# Side-chain swaps in a minibinder for the copper chaperone CopZ

Target, CopZ from Flavobacteriales (possibly a single domain of it): MKTSIIVQNLKCGGCAKTITNKISEISGITAINVDVENSVVSFSSDNTNSAIAVKNKLKSIGYPSIDDENTFTSKAKSFVSCATGKIS

Starting minibinder, 93 residues: GQNLSHLSRPERLRAEIADGQQPERTLIIVKRMSKALIRKKKRMLKAGGLSKREARDTRDDIRETKMVIEEIIETIRRPKRRIRMLKREMAAQ

A model of the two together, with the target as the first chain:
Amino acid sequence: MKTSIIVQNLKCGGCAKTITNKISEISGITAINVDVENSVVSFSSDNTNSAIAVKNKLKSIGYPSIDDENTFTSKAKSFVSCATGKIS
Amino acid sequence: GQNLSHLSRPERLRAEIADGQQPERTLIIVKRMSKALIRKKKRMLKAGGLSKREARDTRDDIRETKMVIEEIIETIRRPKRRIRMLKREMAAQ
């Protein structure tokens, strides 16, 4: 099952590195692609529950989907995620 | 991260040092804004007028924002330790 999620706050390669690392920890997720220019996170999942887990993980690390509220705390989390990716 | 595989070892070390310093400036600003947000929410709780649900949500927001601040502090500390180690390595060369 292939899924693409349009997200907010996706700005740089550091963000992409953190997203890839965190999503890869979720069981059943493969073929992860992070398109920074278009703000799209794509992946293959075993089932709908794994895809939902990815969406929730993205929100928790500061990359809520385009349909979700983008609070100050979400933006702050994205800056931490980006910095973590740059130094990892 | 950027693709640094084409750079020599000294060039990679310099790039890592410069890259590590840029995120610190941004995170310091975000930490300051996060602290200001917490102060605002604490004033809202003290002023009264929030329902029980609204007050609970406000306290939860404060807790979440405090956790982000702690993560910022650790994230800033990690690059400083790495930069110090890289500078030590460069001096040994």
């Amino acid at each position: 099952m292939k899924t693409s999620i349009i997200v907010q706050n996706l700005k740089c390669g550091g963000c992409a590195k953190t997203i890839t690392n965190k999503i890869s920890e979720i069981s059943g997720i493969t073929a992860i692609n992070v398109d920074v220019e278009n703000s799209v996170v794509s992946f293959s999942s075993d089932n709908t529950n794994s895809a939902i887990a990815v969406k929730n993980k993205l929100k928790s690390i500061g990359y809520p989907s385009i349909d979700d509220e983008n609070t100050f705390t979400s933006k702050a989390k994205s800056f931490v995620s980006c910095a973590t990716g740059k130094i990892s | 991260g950027q693709n640094l595989s084409h750079l020599s070892r000294p060039e990679r070390l310099r790039a890592e040092i410069a890259d590590g310093q840029q995120p610190e400036r941004t995170l310091i600003i975000v930490k300051r804004m996060s602290k200001a947000l917490i102060r605002k929410k604490k004033r809202m709780l003290k002023a009264g007028g929030l329902s029980k649900r609204e007050a609970r949500d406000t306290r939860d927001d404060i807790r979440e924002t405090k956790m982000v601040i702690e993560e910022i502090i650790e994230t800033i500390r990690r690059p400083k330790r790495r930069i110090r180690m890289l500078k030590r390595e460069m001096a040994a060369q």

## The site

The binder meets a helical stretch near the target's C-terminus, where F72, A76, F79, V80, A83 and I87 offer a nonpolar surface alongside polar T73 and positively charged K77 and K86.

On binder helix 1, D19 and P23 lie against target K86; T26, L27 and V30 gather around target F79; and M33 and L37 meet target F72. On helix 2, E64 forms a salt bridge with target K77, V68 rests on target A76 and K77, I72 touches target V80, and P79 reaches target I87.

Nothing here is measured in a lab: the structures are computed, and each effect is judged by how a prediction model rates the interface. Each mutant is made from, and compared with, the current lead, which at first is the starting design.

## V68E

V68E, on helix 2, scores about level with the starting design. Valine lies against target A76 and K77. Glutamate could in principle pair with that lysine, but the model cannot place this mutant reliably, so there is no evidence that it does. The swap is not kept.

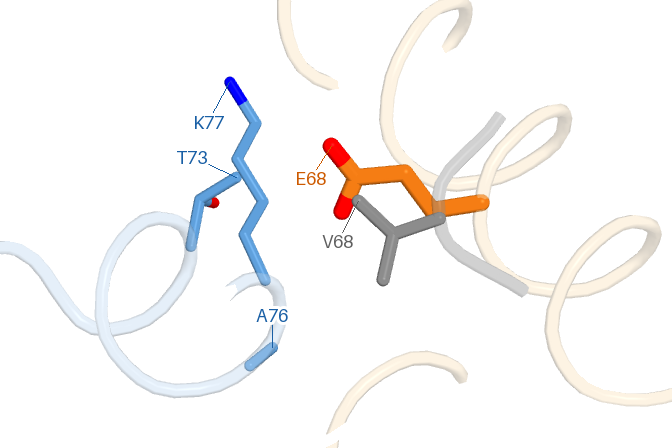
V68E laid onto the earlier pose, with the old side chain in gray, the new one in orange, and target T73, A76 and K77 in blue. These views use one predicted model apiece and draw its polar contacts as dashes; some don't hold up in repeat predictions, and the text doesn't count them.

## V30H

V30H is a predicted loss. This helix 1 valine fits against target A76 and F79, and with histidine the binder's placement becomes uncertain. A larger, polar ring probably suits that space poorly.

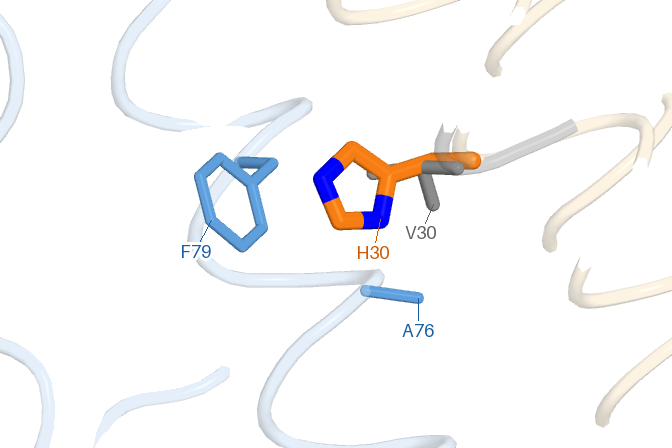
V30H beside target A76 and F79.

## V68R

With V68R, the prediction hardly moves. The binder, however, sits differently: where valine meets target A76 and K77, arginine touches target K11 and C82 and hydrogen-bonds to the K11 backbone. A tie in another pose says little about arginine at the original site, and valine stays.

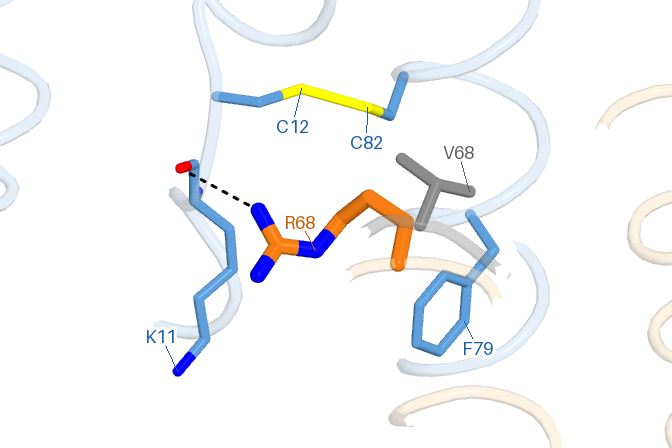
V68R with the old binder laid onto the new pose, near target K11, C12, F79 and C82.

## P23S

P23S brings a predicted gain and becomes the current lead. Proline rests on target A83 and K86, whereas serine only grazes K86, but binder D19 now forms a salt bridge with that lysine. Proline lacks a backbone amide hydrogen and restricts helix geometry, so replacing it may let helix 1 present D19 better.

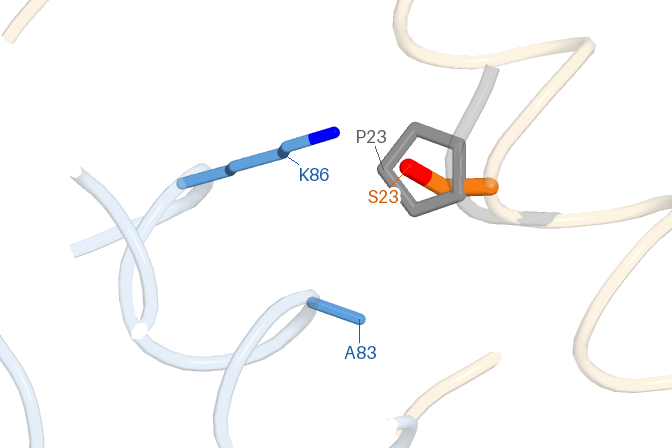
P23S next to target A83 and K86.

## T65F

T65F scores far below the current lead. In the lead, this helix 2 threonine hydrogen-bonds to target T73; the mutant has no dependable pose. Phenylalanine removes the hydroxyl and adds considerable bulk, and either change could be responsible.

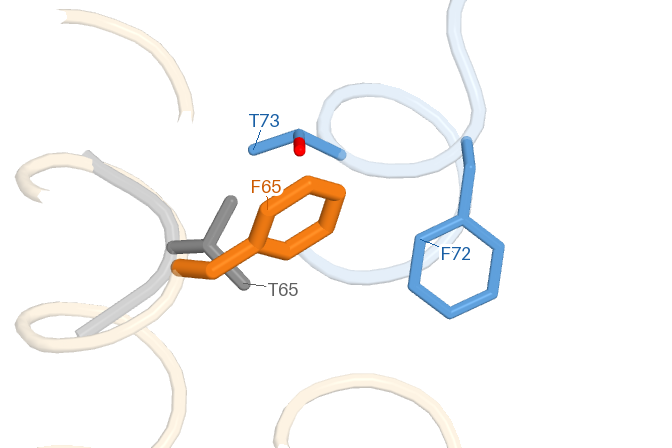
T65F laid onto the earlier pose, with target F72 and T73.

## G20L

G20L makes the design more likely to bind, by the model, and is carried forward with P23S. Glycine has no consistent partner on the target, and leucine only brushes target I87. Nearby, though, binder S23 gains a hydrogen bond to target K86. Leucine favors a helix much more than glycine does, so it may help by steadying this part of helix 1.

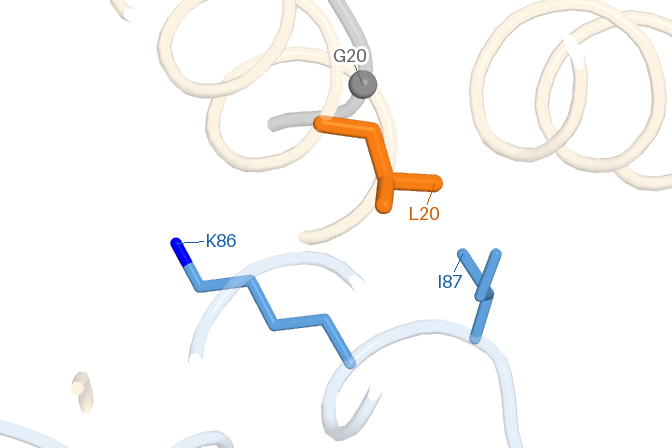
G20L near target K86 and I87.

## D19E+T26M

The double mutant D19E+T26M scores below the current lead. Glutamate still touches target K86 but lacks aspartate's salt bridge, while methionine takes threonine's place against target F79. Binder S23 loses its hydrogen bond to K86, and binder L27 trades contact with target F79 for A83. The lost polar bonds are a plausible cause, although the two swaps cannot be judged separately.

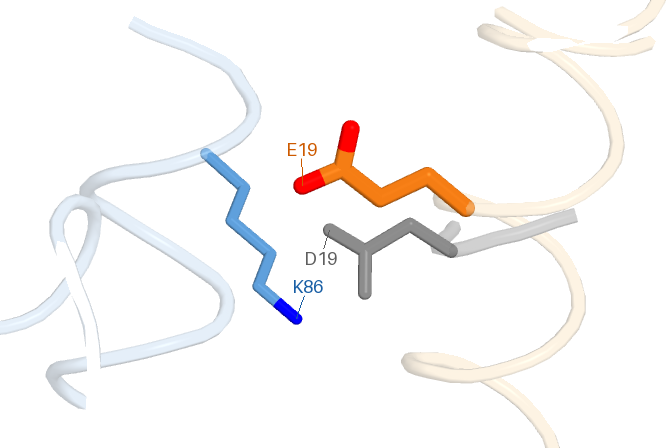
The D19E swap of D19E+T26M, with target K86.

## R82H

R82H is essentially neutral in the model and is not kept. This helix 2 arginine has no persistent target contact in the current lead, and histidine scarcely reaches target I87, which fits a position at the edge of the interface.

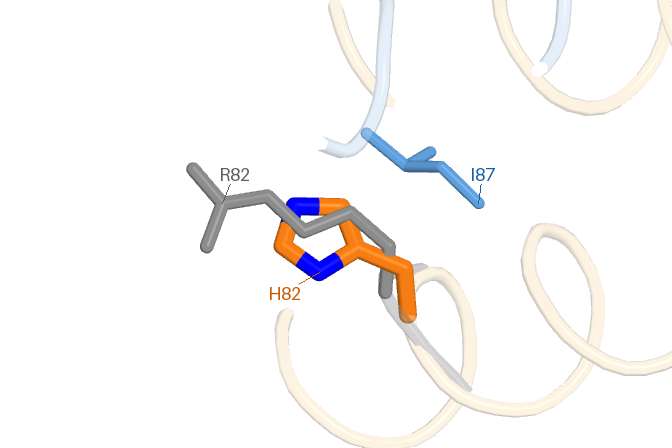
R82H beside target I87.

## T26D

T26D scores above the current lead and takes its place. Aspartate lies against target F79, as threonine does. Over on helix 2, contact with target V80 passes from binder I72 to E71, suggesting a small readjustment. A carboxylate is no obvious partner for a phenyl ring, and the contacts do not clearly explain the gain.

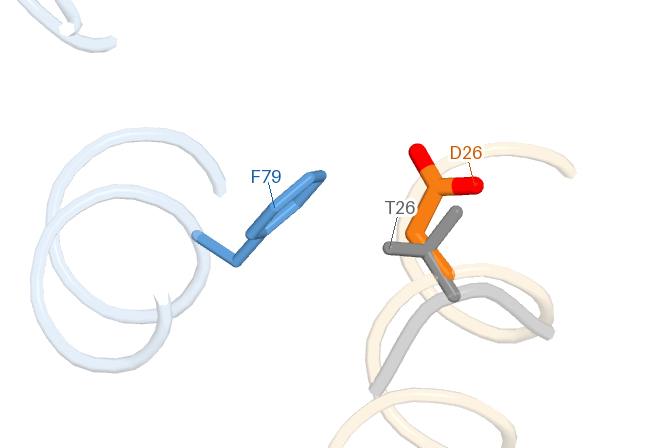
T26D against target F79.

## L20Y

L20Y leaves the design less likely to bind, by the model. Leucine lightly touches target K86 and I87, while tyrosine settles more fully against I87. Closer contact is thus no guarantee of a better prediction, and the reason for the loss is not evident.

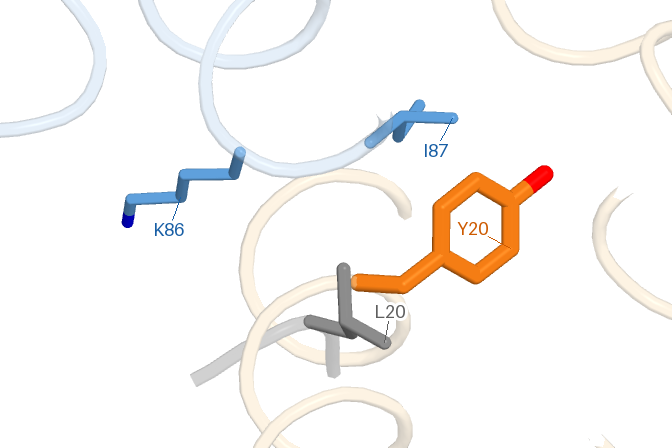
L20Y with target K86 and I87.

## D19Q

D19Q causes a large predicted loss. Neutral glutamine cannot keep aspartate's salt bridge and only skims target K86. The hydrogen bond from binder S23 to K86 also goes, as do the contacts of binder S34 with target F72 and binder T75 with target V80. Together with the D19E double mutant, this suggests that both the charge and the short reach of aspartate help position the binder.

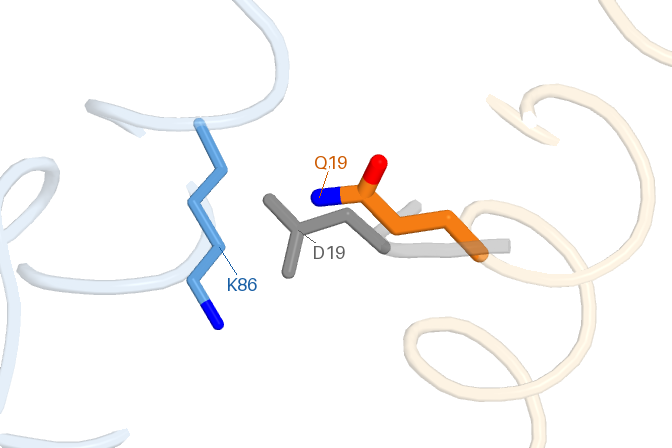
D19Q beside target K86.

## L27Q

The L27Q mutant falls far below the current lead. Leucine covers target F79 and V80 in the middle of the nonpolar surface, and with glutamine the model finds no convincing arrangement. Burying an amide without hydrogen-bond partners is costly, which is the likely problem.

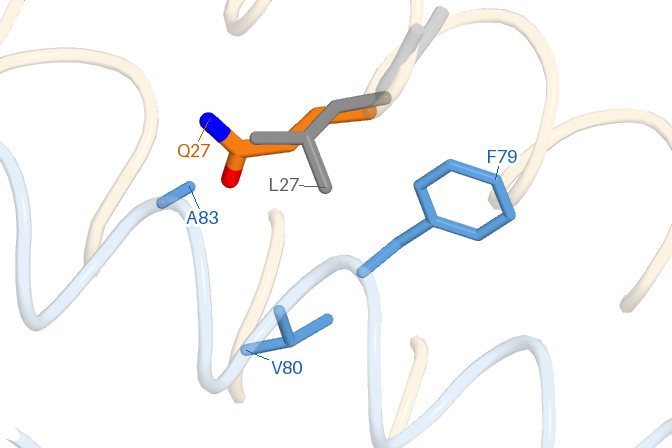
L27Q among target F79, V80 and A83.

## D26E+M33Q

D26E+M33Q roughly ties with the current lead, which stays. Both helix 1 positions keep their partners, target F79 for residue 26 and target F72 for residue 33. A longer acid and a polar amide appear to be tolerated here, at least together.

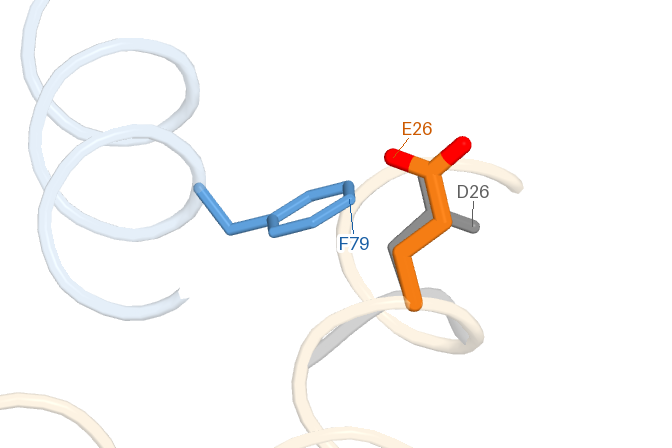
The D26E swap of D26E+M33Q, with target F79.

## D26E+E64F

By the model, D26E+E64F is much less likely to bind. In the lead, D26 touches target F79, while E64 touches target T73 and forms a salt bridge with K77. The mutant cannot be placed with confidence. Since D26E is tolerated alongside M33Q, suspicion falls on E64F, which removes the lysine's charged partner, but that swap is not tested alone.

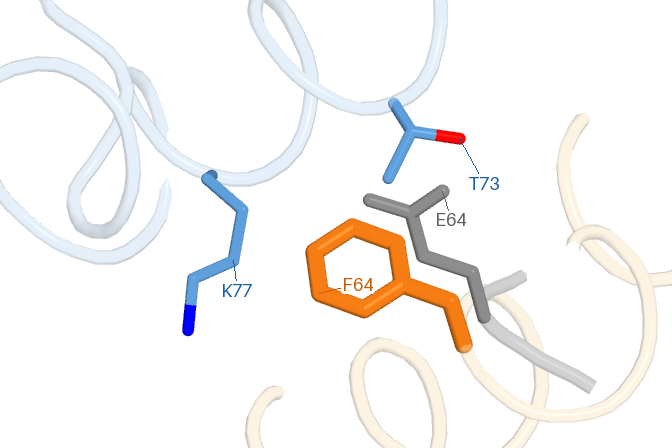
The E64F swap of D26E+E64F, with target T73 and K77.

## V30T

V30T makes no appreciable difference to the prediction, and valine stays. Threonine keeps the contact with target A76 but gives up F79. It is branched like valine and close in size, so the contrast with histidine suggests that shape matters more here than strictly nonpolar character.

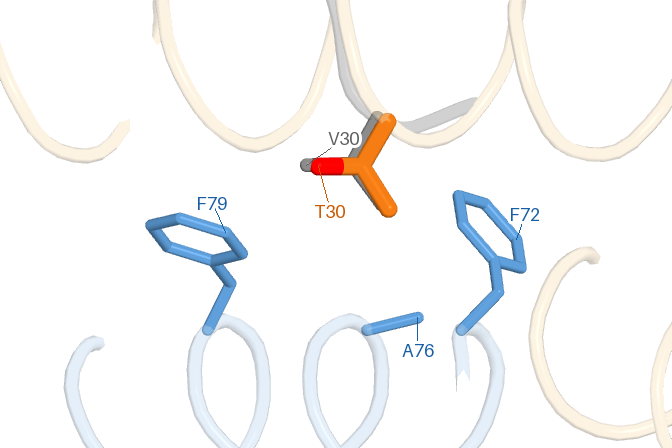
V30T near target F72, A76 and F79.

## S23A

For S23A, the predicted loss is large. Serine hydrogen-bonds to target K86 in the current lead, whereas alanine makes only glancing contact with target A83 and K86. Alanine is an excellent helix former, so serine's value in this lead probably lies in its hydroxyl, beyond any benefit of replacing proline.

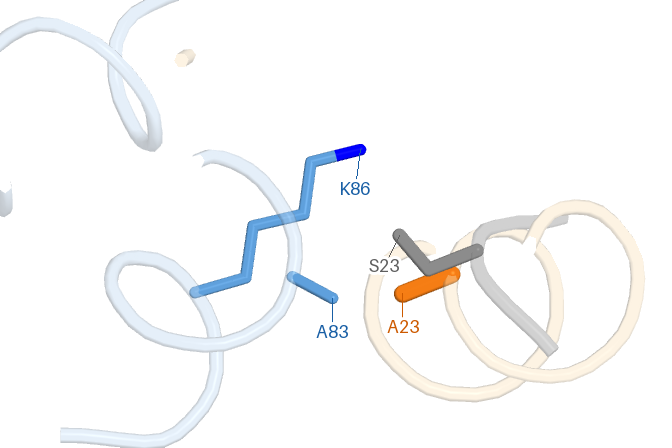
S23A next to target A83 and K86.

## S34Y

S34Y ends up far below the current lead. Serine sits against target F72, but tyrosine meets target A83 and K86, toward the other end of the site, in a different pose. The large ring may have no room beside F72.

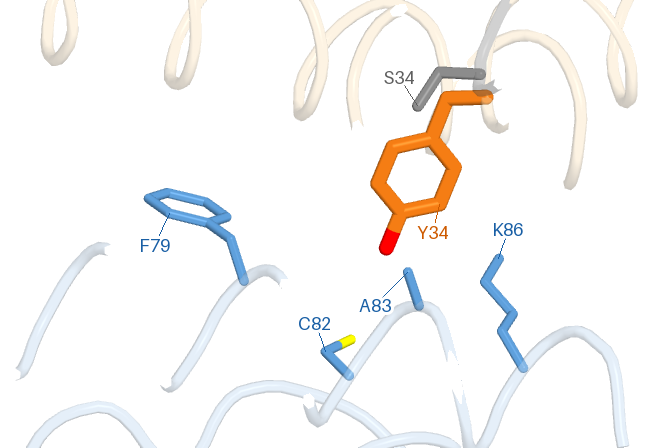
S34Y with the old binder laid onto the new pose, near target F79, C82, A83 and K86.

## V68I

V68I scores on a par with the current lead and is not kept. Isoleucine retains valine's contacts with target A76 and K77 and also reaches T73. Glutamate and arginine tie at this position too, but only isoleucine is modelled with the original partners.

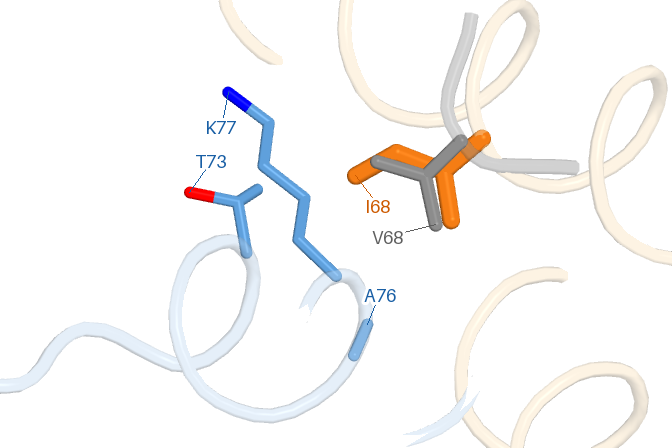
V68I with target T73, A76 and K77.

## M33Q+P79L

M33Q+P79L gives a large predicted gain and becomes the current lead. Both positions keep their partners: Q33 lies against target F72, and L79 against target I87. Elsewhere, binder L20 settles onto target K86 and binder R82 onto target I87, while binder T75 leaves target V80.

Replacing proline with leucine may make helix 2 more regular and give I87 a better nonpolar partner. The tie for D26E+M33Q is consistent with that reading, but neither swap is tested alone, so the gain belongs to the pair.

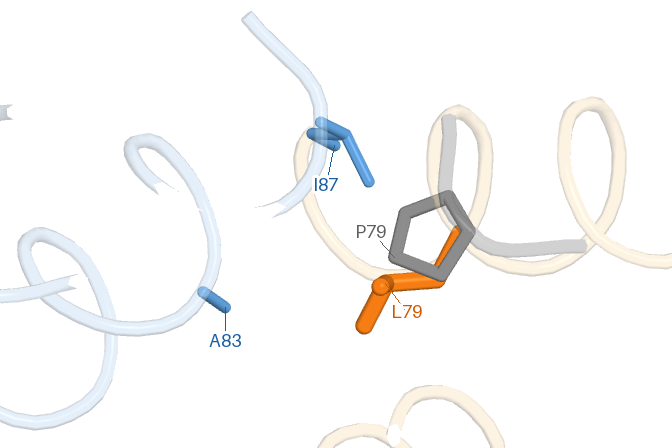
The P79L swap of M33Q+P79L, with target A83 and I87.

## G20L+P23S+T26D+M33Q+P79L

The best design of the series carries these five swaps. It scores far above the starting design, and its interface is predicted with confidence.

Final sequence: GQNLSHLSRPERLRAEIADLQQSERDLIIVKRQSKALIRKKKRMLKAGGLSKREARDTRDDIRETKMVIEEIIETIRRLKRRIRMLKREMAAQ

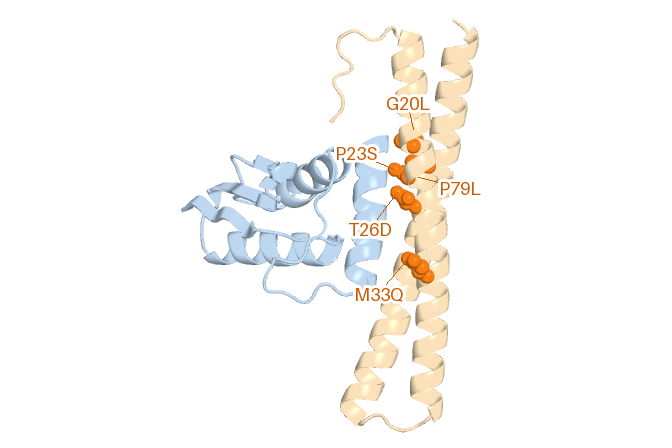
The whole final complex, with the target in pale blue, the binder in pale orange, and the side chains that differ from the start as orange spheres.

## What this target wants from a binder

The predictions favor a nonpolar center flanked by well-placed polar groups. At the center, binder position 27 is best left as hydrophobic leucine over target F79 and V80, and position 30 suits a small branched residue, valine or threonine, against target A76. Valine or isoleucine at binder position 68 covers target A76 and K77.

Around target K86, the model favors aspartate at binder position 19 for a salt bridge and serine at 23 for a hydrogen bond, with leucine at 20 preferred to glycine or tyrosine. On helix 2, it favors keeping E64 paired with target K77 and T65 hydrogen-bonded to target T73.

Aspartate is preferred to threonine at binder position 26, beside target F79. At the ends of the site, the best design sets Q33, small S34 and L37 against target F72, and R78, L79 and R82 around target I87, with R82 also hydrogen-bonding to its backbone.

The predictions argue against aromatic bulk at binder positions 30, 34 and 65, and probably 64, against a polar amide at 27, and against removing the charge at 19 or the hydroxyl at 23. Both mutants that replace a helical proline score higher, one of them with a second swap, so such prolines are worth testing even when they already touch the target.